# Mutating a nanobody against a WD-repeat protein

The target is a WD domain, G-beta repeat protein from Trichostrongylidae.

Target sequence: MDDFHQSLNHQQVSLFSEPVFCLATTSSYVACGSAKPPIVLLPPSDIESERIKVNYPPSSRGVGSMAFSTSGKTLVAGFWDGSIRAFSVKKLTILLYLDLHSETIAQMVWSEVNGDEHLVVASMDEKLSLWKLK

Starting nanobody: EVQLVESGGGLVQPGGSLRLSCAASGFTVGDHIMSWVRQAPGKGLEWVSYIMSGSNFTNYADSVKGRFTISRDNSKNTLYLQMNSLRAEDTASYYCARLDVSDPDDNVWGQGTLVTVSS

Here is the predicted structure of the unmutated complex.
Amino acid sequence: MDDFHQSLNHQQVSLFSEPVFCLATTSSYVACGSAKPPIVLLPPSDIESERIKVNYPPSSRGVGSMAFSTSGKTLVAGFWDGSIRAFSVKKLTILLYLDLHSETIAQMVWSEVNGDEHLVVASMDEKLSLWKLK
Amino acid sequence: EVQLVESGGGLVQPGGSLRLSCAASGFTVGDHIMSWVRQAPGKGLEWVSYIMSGSNFTNYADSVKGRFTISRDNSKNTLYLQMNSLRAEDTASYYCARLDVSDPDDNVWGQGTLVTVSS
């Protein structure tokens, strides 16, 4: 059915004084990244709620890509300086820092093979990396 | 039973060295990401170093880079932290950890060993 008057159900919030460059989601959180810290987490069920902030050093500048682990308990963020940080969602603390890449992290995906989760990373440095993070 | 037991902490003068050990049981250290984390008095946890599973890929916090070296000896199932050129700000409890980065509820922690750097 072509419903020209179809009801649009949407909400909108302002998160940063900067562009929102990337996001990642679980059923519990939307993670939002911009040109500078912090990364912001908010529940998709209540986007007006108080923001949870995940800090990182300003020297890494902006966020190029983010991905939650399959369990949703870890947020991995890749930054414009090529660094990658894994954060505990529960504790909001850093678990791991990877500095192999030298340019913006363009995309990251988690992949499971036979129960082993891997992080696949693409960078503007023209390289791909694969990490067994267990 | 999976366990991590740290040792080698103590009192040392600035500029001195210590070697921390972390004896693992119930699993093979070479098969997991292993890490050192410290907590200075009255402060939060600060990541120090890690070593990846199956390789010698390592990394360090900027505050310790060039002074600290993480290593492991798979034949002894033991992780090490060699700490050189110690400074007063290195005073902390040092914890060994086995990391599951994708699910940190599965992390395993030691009980810690205290390092005090004092003139």

All structures and binding outcomes here are computed predictions, not measurements.

## Ser102Thr

Q: Would the Ser102Thr mutant bind more weakly than the starting design, or more strongly?

A: More strongly, by prediction, so it becomes the incumbent. This CDR3 residue keeps its backbone hydrogen bonds to target Ser69 and Ser71, gains one to Thr74 and loses a hydrogen bond to Glu117. Its packing extends from target Trp110 and Glu117 to Leu133, suggesting that the added methyl suits these partly nonpolar surroundings.

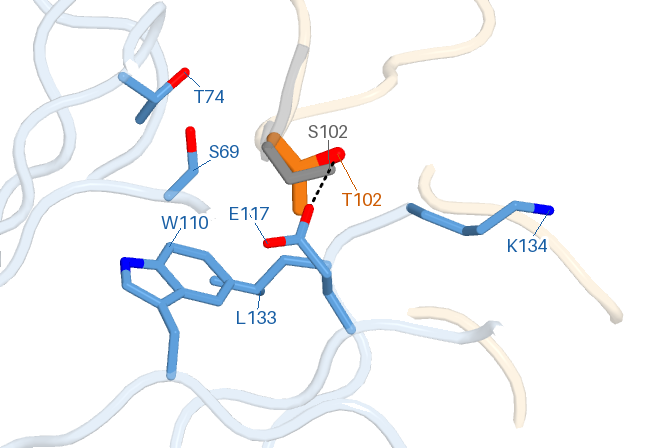
Ser102Thr, with the old side chain gray, the new one orange, and target residues including Thr74, Trp110 and Leu133 blue. In every panel, a dashed line is a polar contact in that particular model; the text counts only contacts that most of the models share.

## Met52Leu, Phe57Trp, Asp100Glu and Thr102Leu

Q: Would adopting Met52Leu, Phe57Trp, Asp100Glu and Thr102Leu improve the incumbent?

A: No, a predicted setback. In CDR2, Leu52 and Trp57 still meet target Trp131. In CDR3, Glu100 only grazes target Lys134, Leu102 loses the bond to target Thr74, and Asp103 loses its salt bridge to target Lys73. No single mutation can be blamed.

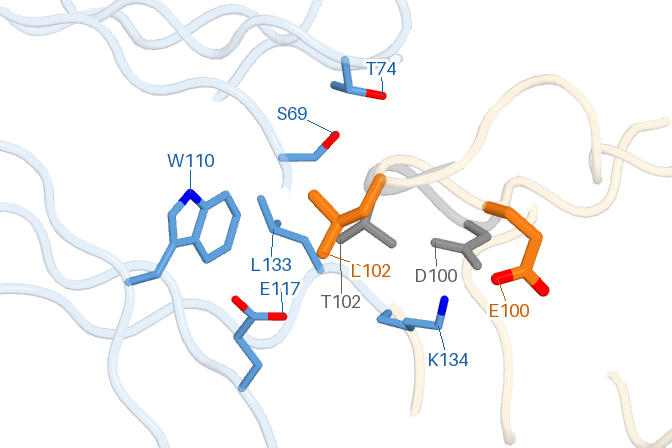
Thr102Leu and Asp100Glu, with target Thr74, Trp110, Leu133 and Lys134.

## Val101Ile

Q: Which word fits binding after Val101Ile: stronger or weaker?

A: Neither; it is modelled as about equal, and the incumbent stays. This CDR3 side chain now reaches target Leu95 as well as Leu96 and Leu133, while binder Tyr50 stops resting against target Tyr97.

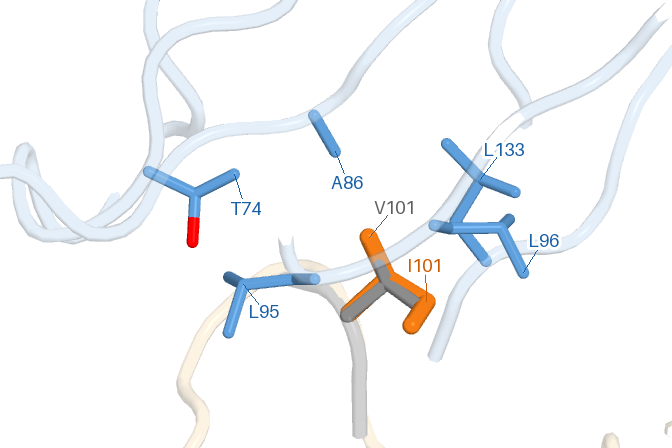
Val101Ile beside target Leu95, Leu96 and Leu133.

## Val101Leu

Q: Does Val101Leu raise, lower or preserve binding?

A: It lowers predicted binding. Leucine adds contacts with target Ala86 and Leu95, while neighbouring binder Thr102 loses its backbone bond to target Thr74. Leucine's branching may fit this hydrophobic patch less comfortably than that of valine or isoleucine.

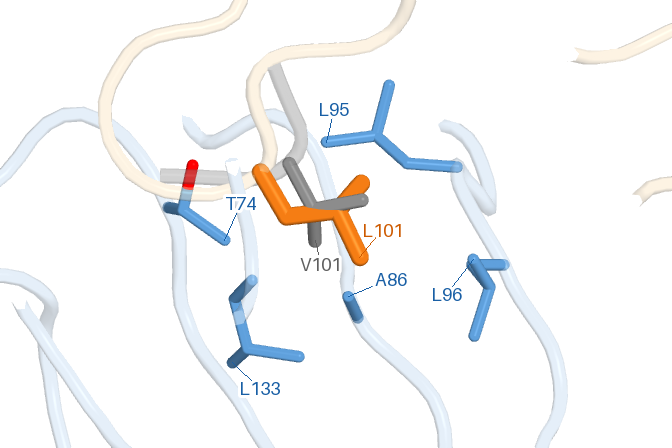
Val101Leu among target Ala86, Leu95, Leu96 and Leu133.

## Tyr50Ser, Gly54Arg, Phe57Tyr and Val101Ile

Q: Do Tyr50Ser, Gly54Arg, Phe57Tyr and Val101Ile together improve binding?

A: Yes, as computed, and all four carry forward. Tyr57 keeps the ring contacts with target Leu100 and Trp131, and its hydroxyl allows hydrogen bonds to target Asp99 and the backbone of Asp99 and Leu100. Ser50 gives up tyrosine's hold on target Leu96, Tyr97 and Leu98, but binder Trp47 and Asn59 now lie against that Tyr97. Ile101 reaches target Leu95, and Arg54, like the glycine before it, makes no lasting contact. The gain belongs to the set.

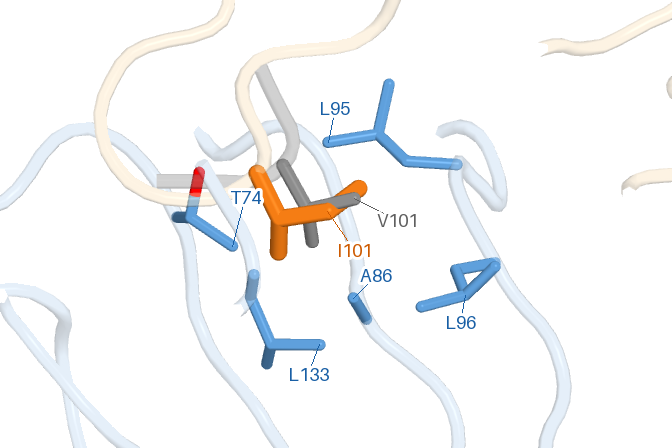
Val101Ile with target Thr74, Leu95, Leu96 and Leu133.

## Ile33Leu, Tyr57Asn, Asp103Ala and Asp105His

Q: Do Ile33Leu, Tyr57Asn, Asp103Ala and Asp105His reduce affinity?

A: Yes, predicted affinity falls sharply. The mutant cannot be placed reliably on the target, so its contacts are unknown. It lacks the ring that met target Trp131 and the CDR3 carboxylates that paired with target Lys73, all plausible costs.

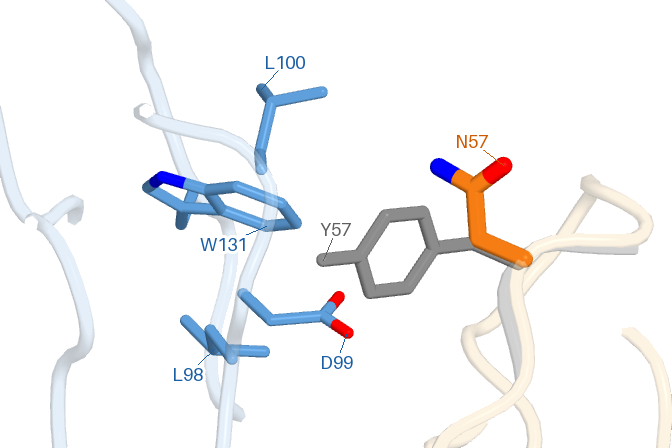
Tyr57Asn laid onto the earlier design's pose, with target Asp99, Leu100 and Trp131.

## Ile33Gly

Q: Would the Ile33Gly mutant bind more weakly than the incumbent, or more strongly?

A: Weaker binding is expected. Ile33 in CDR1 leans on target Leu133, and glycine has no side chain to do so. Binder Met52 also loses touch with target Leu98, so isoleucine may support the packing nearby.

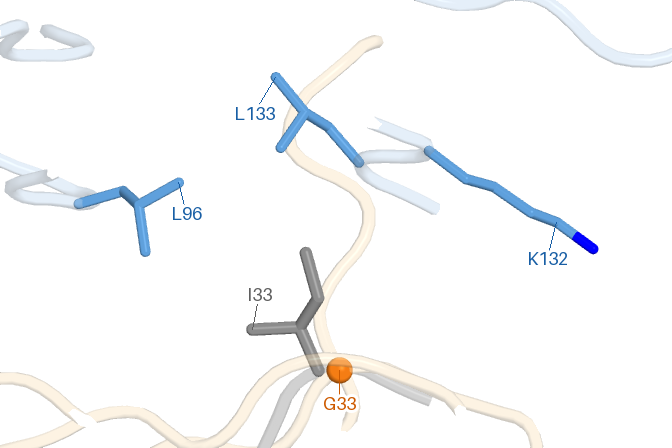
Ile33Gly near target Leu96, Lys132 and Leu133.

## Tyr57Glu

Q: Would swapping the incumbent for the Tyr57Glu mutant be an improvement?

A: No, a computed setback. Glutamate still touches target Trp131 but forfeits the hydrogen bonds to Asp99 and Leu100 and the packing against Leu100. A carboxylate cannot donate hydrogen bonds as a hydroxyl does, and target Asp99 may repel it. Binder Arg54 also comes near the like-charged target Lys132.

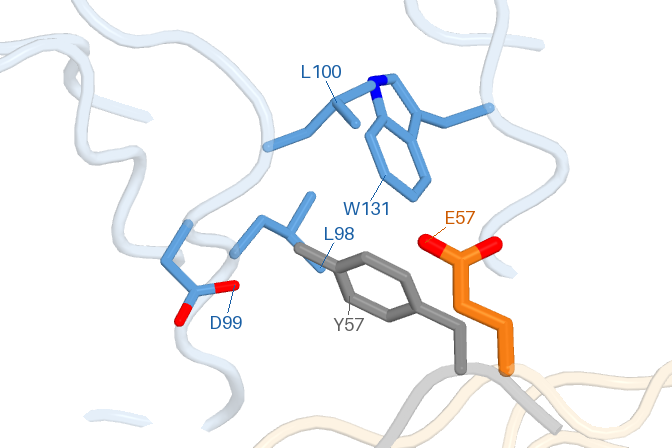
Tyr57Glu with target Asp99, Leu100 and Trp131.

## Asn59Tyr

Q: Is stronger or weaker the word for binding after Asn59Tyr?

A: Much weaker, by prediction. Asn59 in CDR2 lies against target Tyr97 and hydrogen-bonds to its backbone. Tyrosine instead meets target Leu98 and Trp131, and binder Tyr57 loses its bonds to target Asp99. The bulky ring probably disrupts a polar network that a small amide fits.

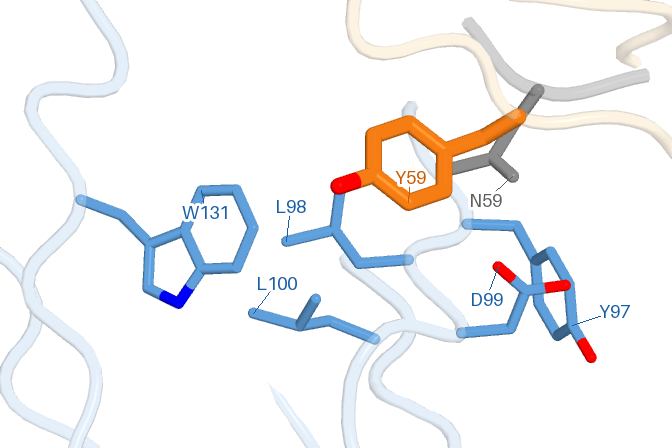
Asn59Tyr with target Tyr97, Leu98, Asp99 and Trp131.

## Asn59Phe, Asp103Arg, Pro104Thr and Asp105Glu

Q: Do Asn59Phe, Asp103Arg, Pro104Thr and Asp105Glu raise, lower or preserve binding?

A: They greatly lower modelled binding, and no dependable bound arrangement emerges. Judging from the old contacts, Phe59 cannot replace the amide's bond to target Tyr97, and Arg103 may repel target Lys73. Their separate effects are unknown.

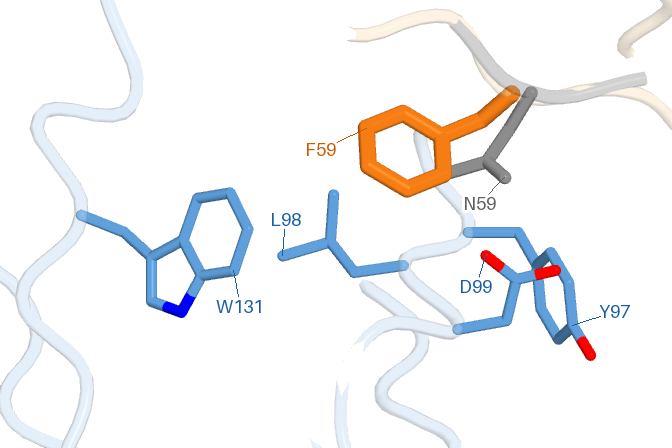
Asn59Phe with target Tyr97, Leu98, Asp99 and Trp131.

## Leu99Ser

Q: Does Leu99Ser improve binding to the target?

A: Yes, predicted binding improves, and this mutant becomes the incumbent. Both leucine and serine only brush the target from this CDR3 position, so direct contacts do not explain the gain. It may be indirect: framework Trp47 now reaches target Leu95 and Leu96, and binder Thr102 bonds again to target Thr74.

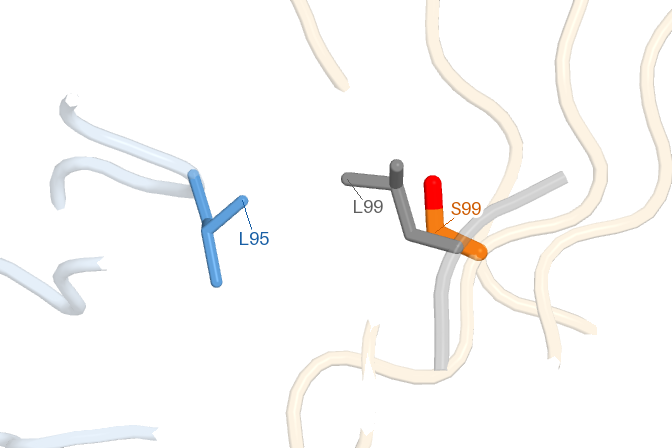
Leu99Ser near target Leu95.

## Thr102Ile

Q: Does Thr102Ile reduce the binder's affinity?

A: No, computed affinity is about unchanged, and threonine stays. Isoleucine loses the backbone bond to target Thr74 but keeps those to Ser69 and Ser71. It still packs against target Trp110 and Leu133 and adds Ser69 and Lys134, so threonine's hydroxyl seems dispensable.

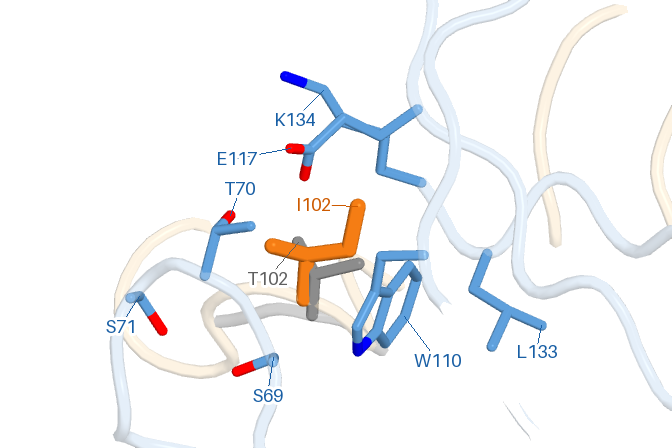
Thr102Ile among target Ser69, Trp110, Leu133 and Lys134.

## Ile33Glu

Q: Would the Ile33Glu mutant bind more weakly or more strongly?

A: Far more weakly, as modelled. Glutamate leaves target Leu133 and only skims Leu95 and Leu96. Binder Trp47 and Met52 also lose leucine contacts on the target. A charge is probably costly beside this hydrophobic surface.

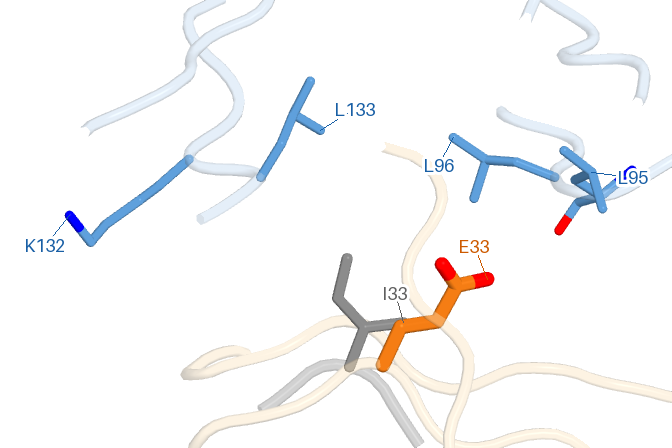
Ile33Glu with target Leu95, Leu96 and Leu133.

## Met52Phe

Q: Would trading the incumbent for the Met52Phe mutant improve the design?

A: No, a setback is predicted. Phenylalanine keeps methionine's contacts with target Leu96, Leu98 and Trp131 and adds Leu133, but binder Tyr57 no longer packs against target Leu100. The rigid ring may crowd a space to which methionine adapts.

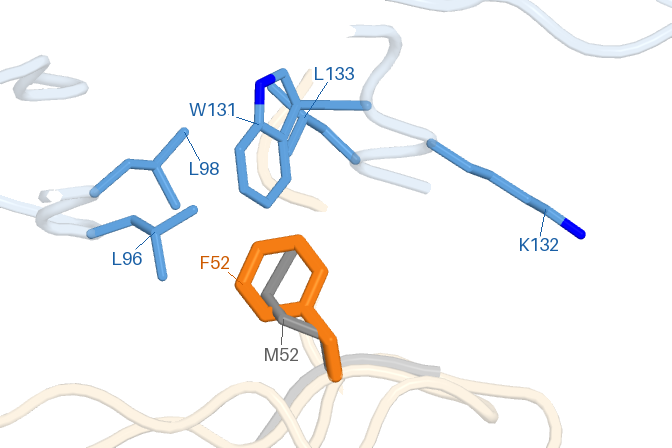
Met52Phe among target Leu96, Leu98, Trp131 and Leu133.

## Met52Phe, Asn59Glu, Asp100Lys and Asp103Gln

Q: With Met52Phe, Asn59Glu, Asp100Lys and Asp103Gln, is binding stronger or weaker?

A: Much weaker, by computation. Phe52, unfavourable alone, packs as it did then, and Lys100 keeps contact with target Lys134. Glu59 bonds to the backbone of target Asp99 instead of Tyr97, while binder Tyr57 loses its hydrogen bonds. Neutral Gln103 gives up the salt bridge to target Lys73. These losses probably add up.

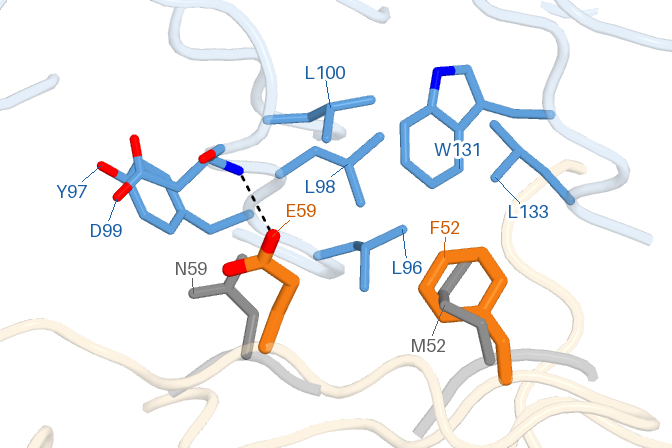
Met52Phe and Asn59Glu, with target Tyr97, Leu98, Asp99 and Trp131.

## What this target wants from a binder

The best design combines Tyr50Ser, Gly54Arg, Phe57Tyr, Leu99Ser, Val101Ile and Ser102Thr. It is predicted to bind far better than the start, with a confidently modelled interface.

Final nanobody: EVQLVESGGGLVQPGGSLRLSCAASGFTVGDHIMSWVRQAPGKGLEWVSSIMSRSNYTNYADSVKGRFTISRDNSKNTLYLQMNSLRAEDTASYYCARSDITDPDDNVWGQGTLVTVSS

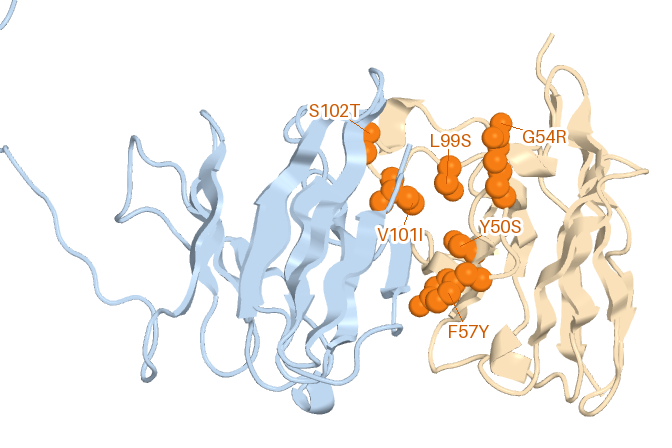
The final complex, with the target pale blue, the binder pale orange, and side chains that differ from the start as orange spheres.

The predictions favour covering the target's hydrophobic strand residues, especially Leu95, Leu96, Leu98, Trp131 and Leu133, with binder Ile33, Trp47, a flexible Met52, and isoleucine or valine at 101. Binder position 102 suits a beta-branched threonine or isoleucine, and serine does better than leucine at 99.

Around that core, they favour binder Tyr57 and a compact Asn59, which hydrogen-bond along the target from Tyr97 to Leu100. Binder Asp103 and Asp105 pair with target Lys73 and look worth keeping, although neither is mutated alone.

In the binder, the predictions argue against glycine or glutamate at 33, phenylalanine at 52, glutamate at 57, an aromatic ring at 59 and leucine at 101. A side chain that touches more of this target does not necessarily fit it better.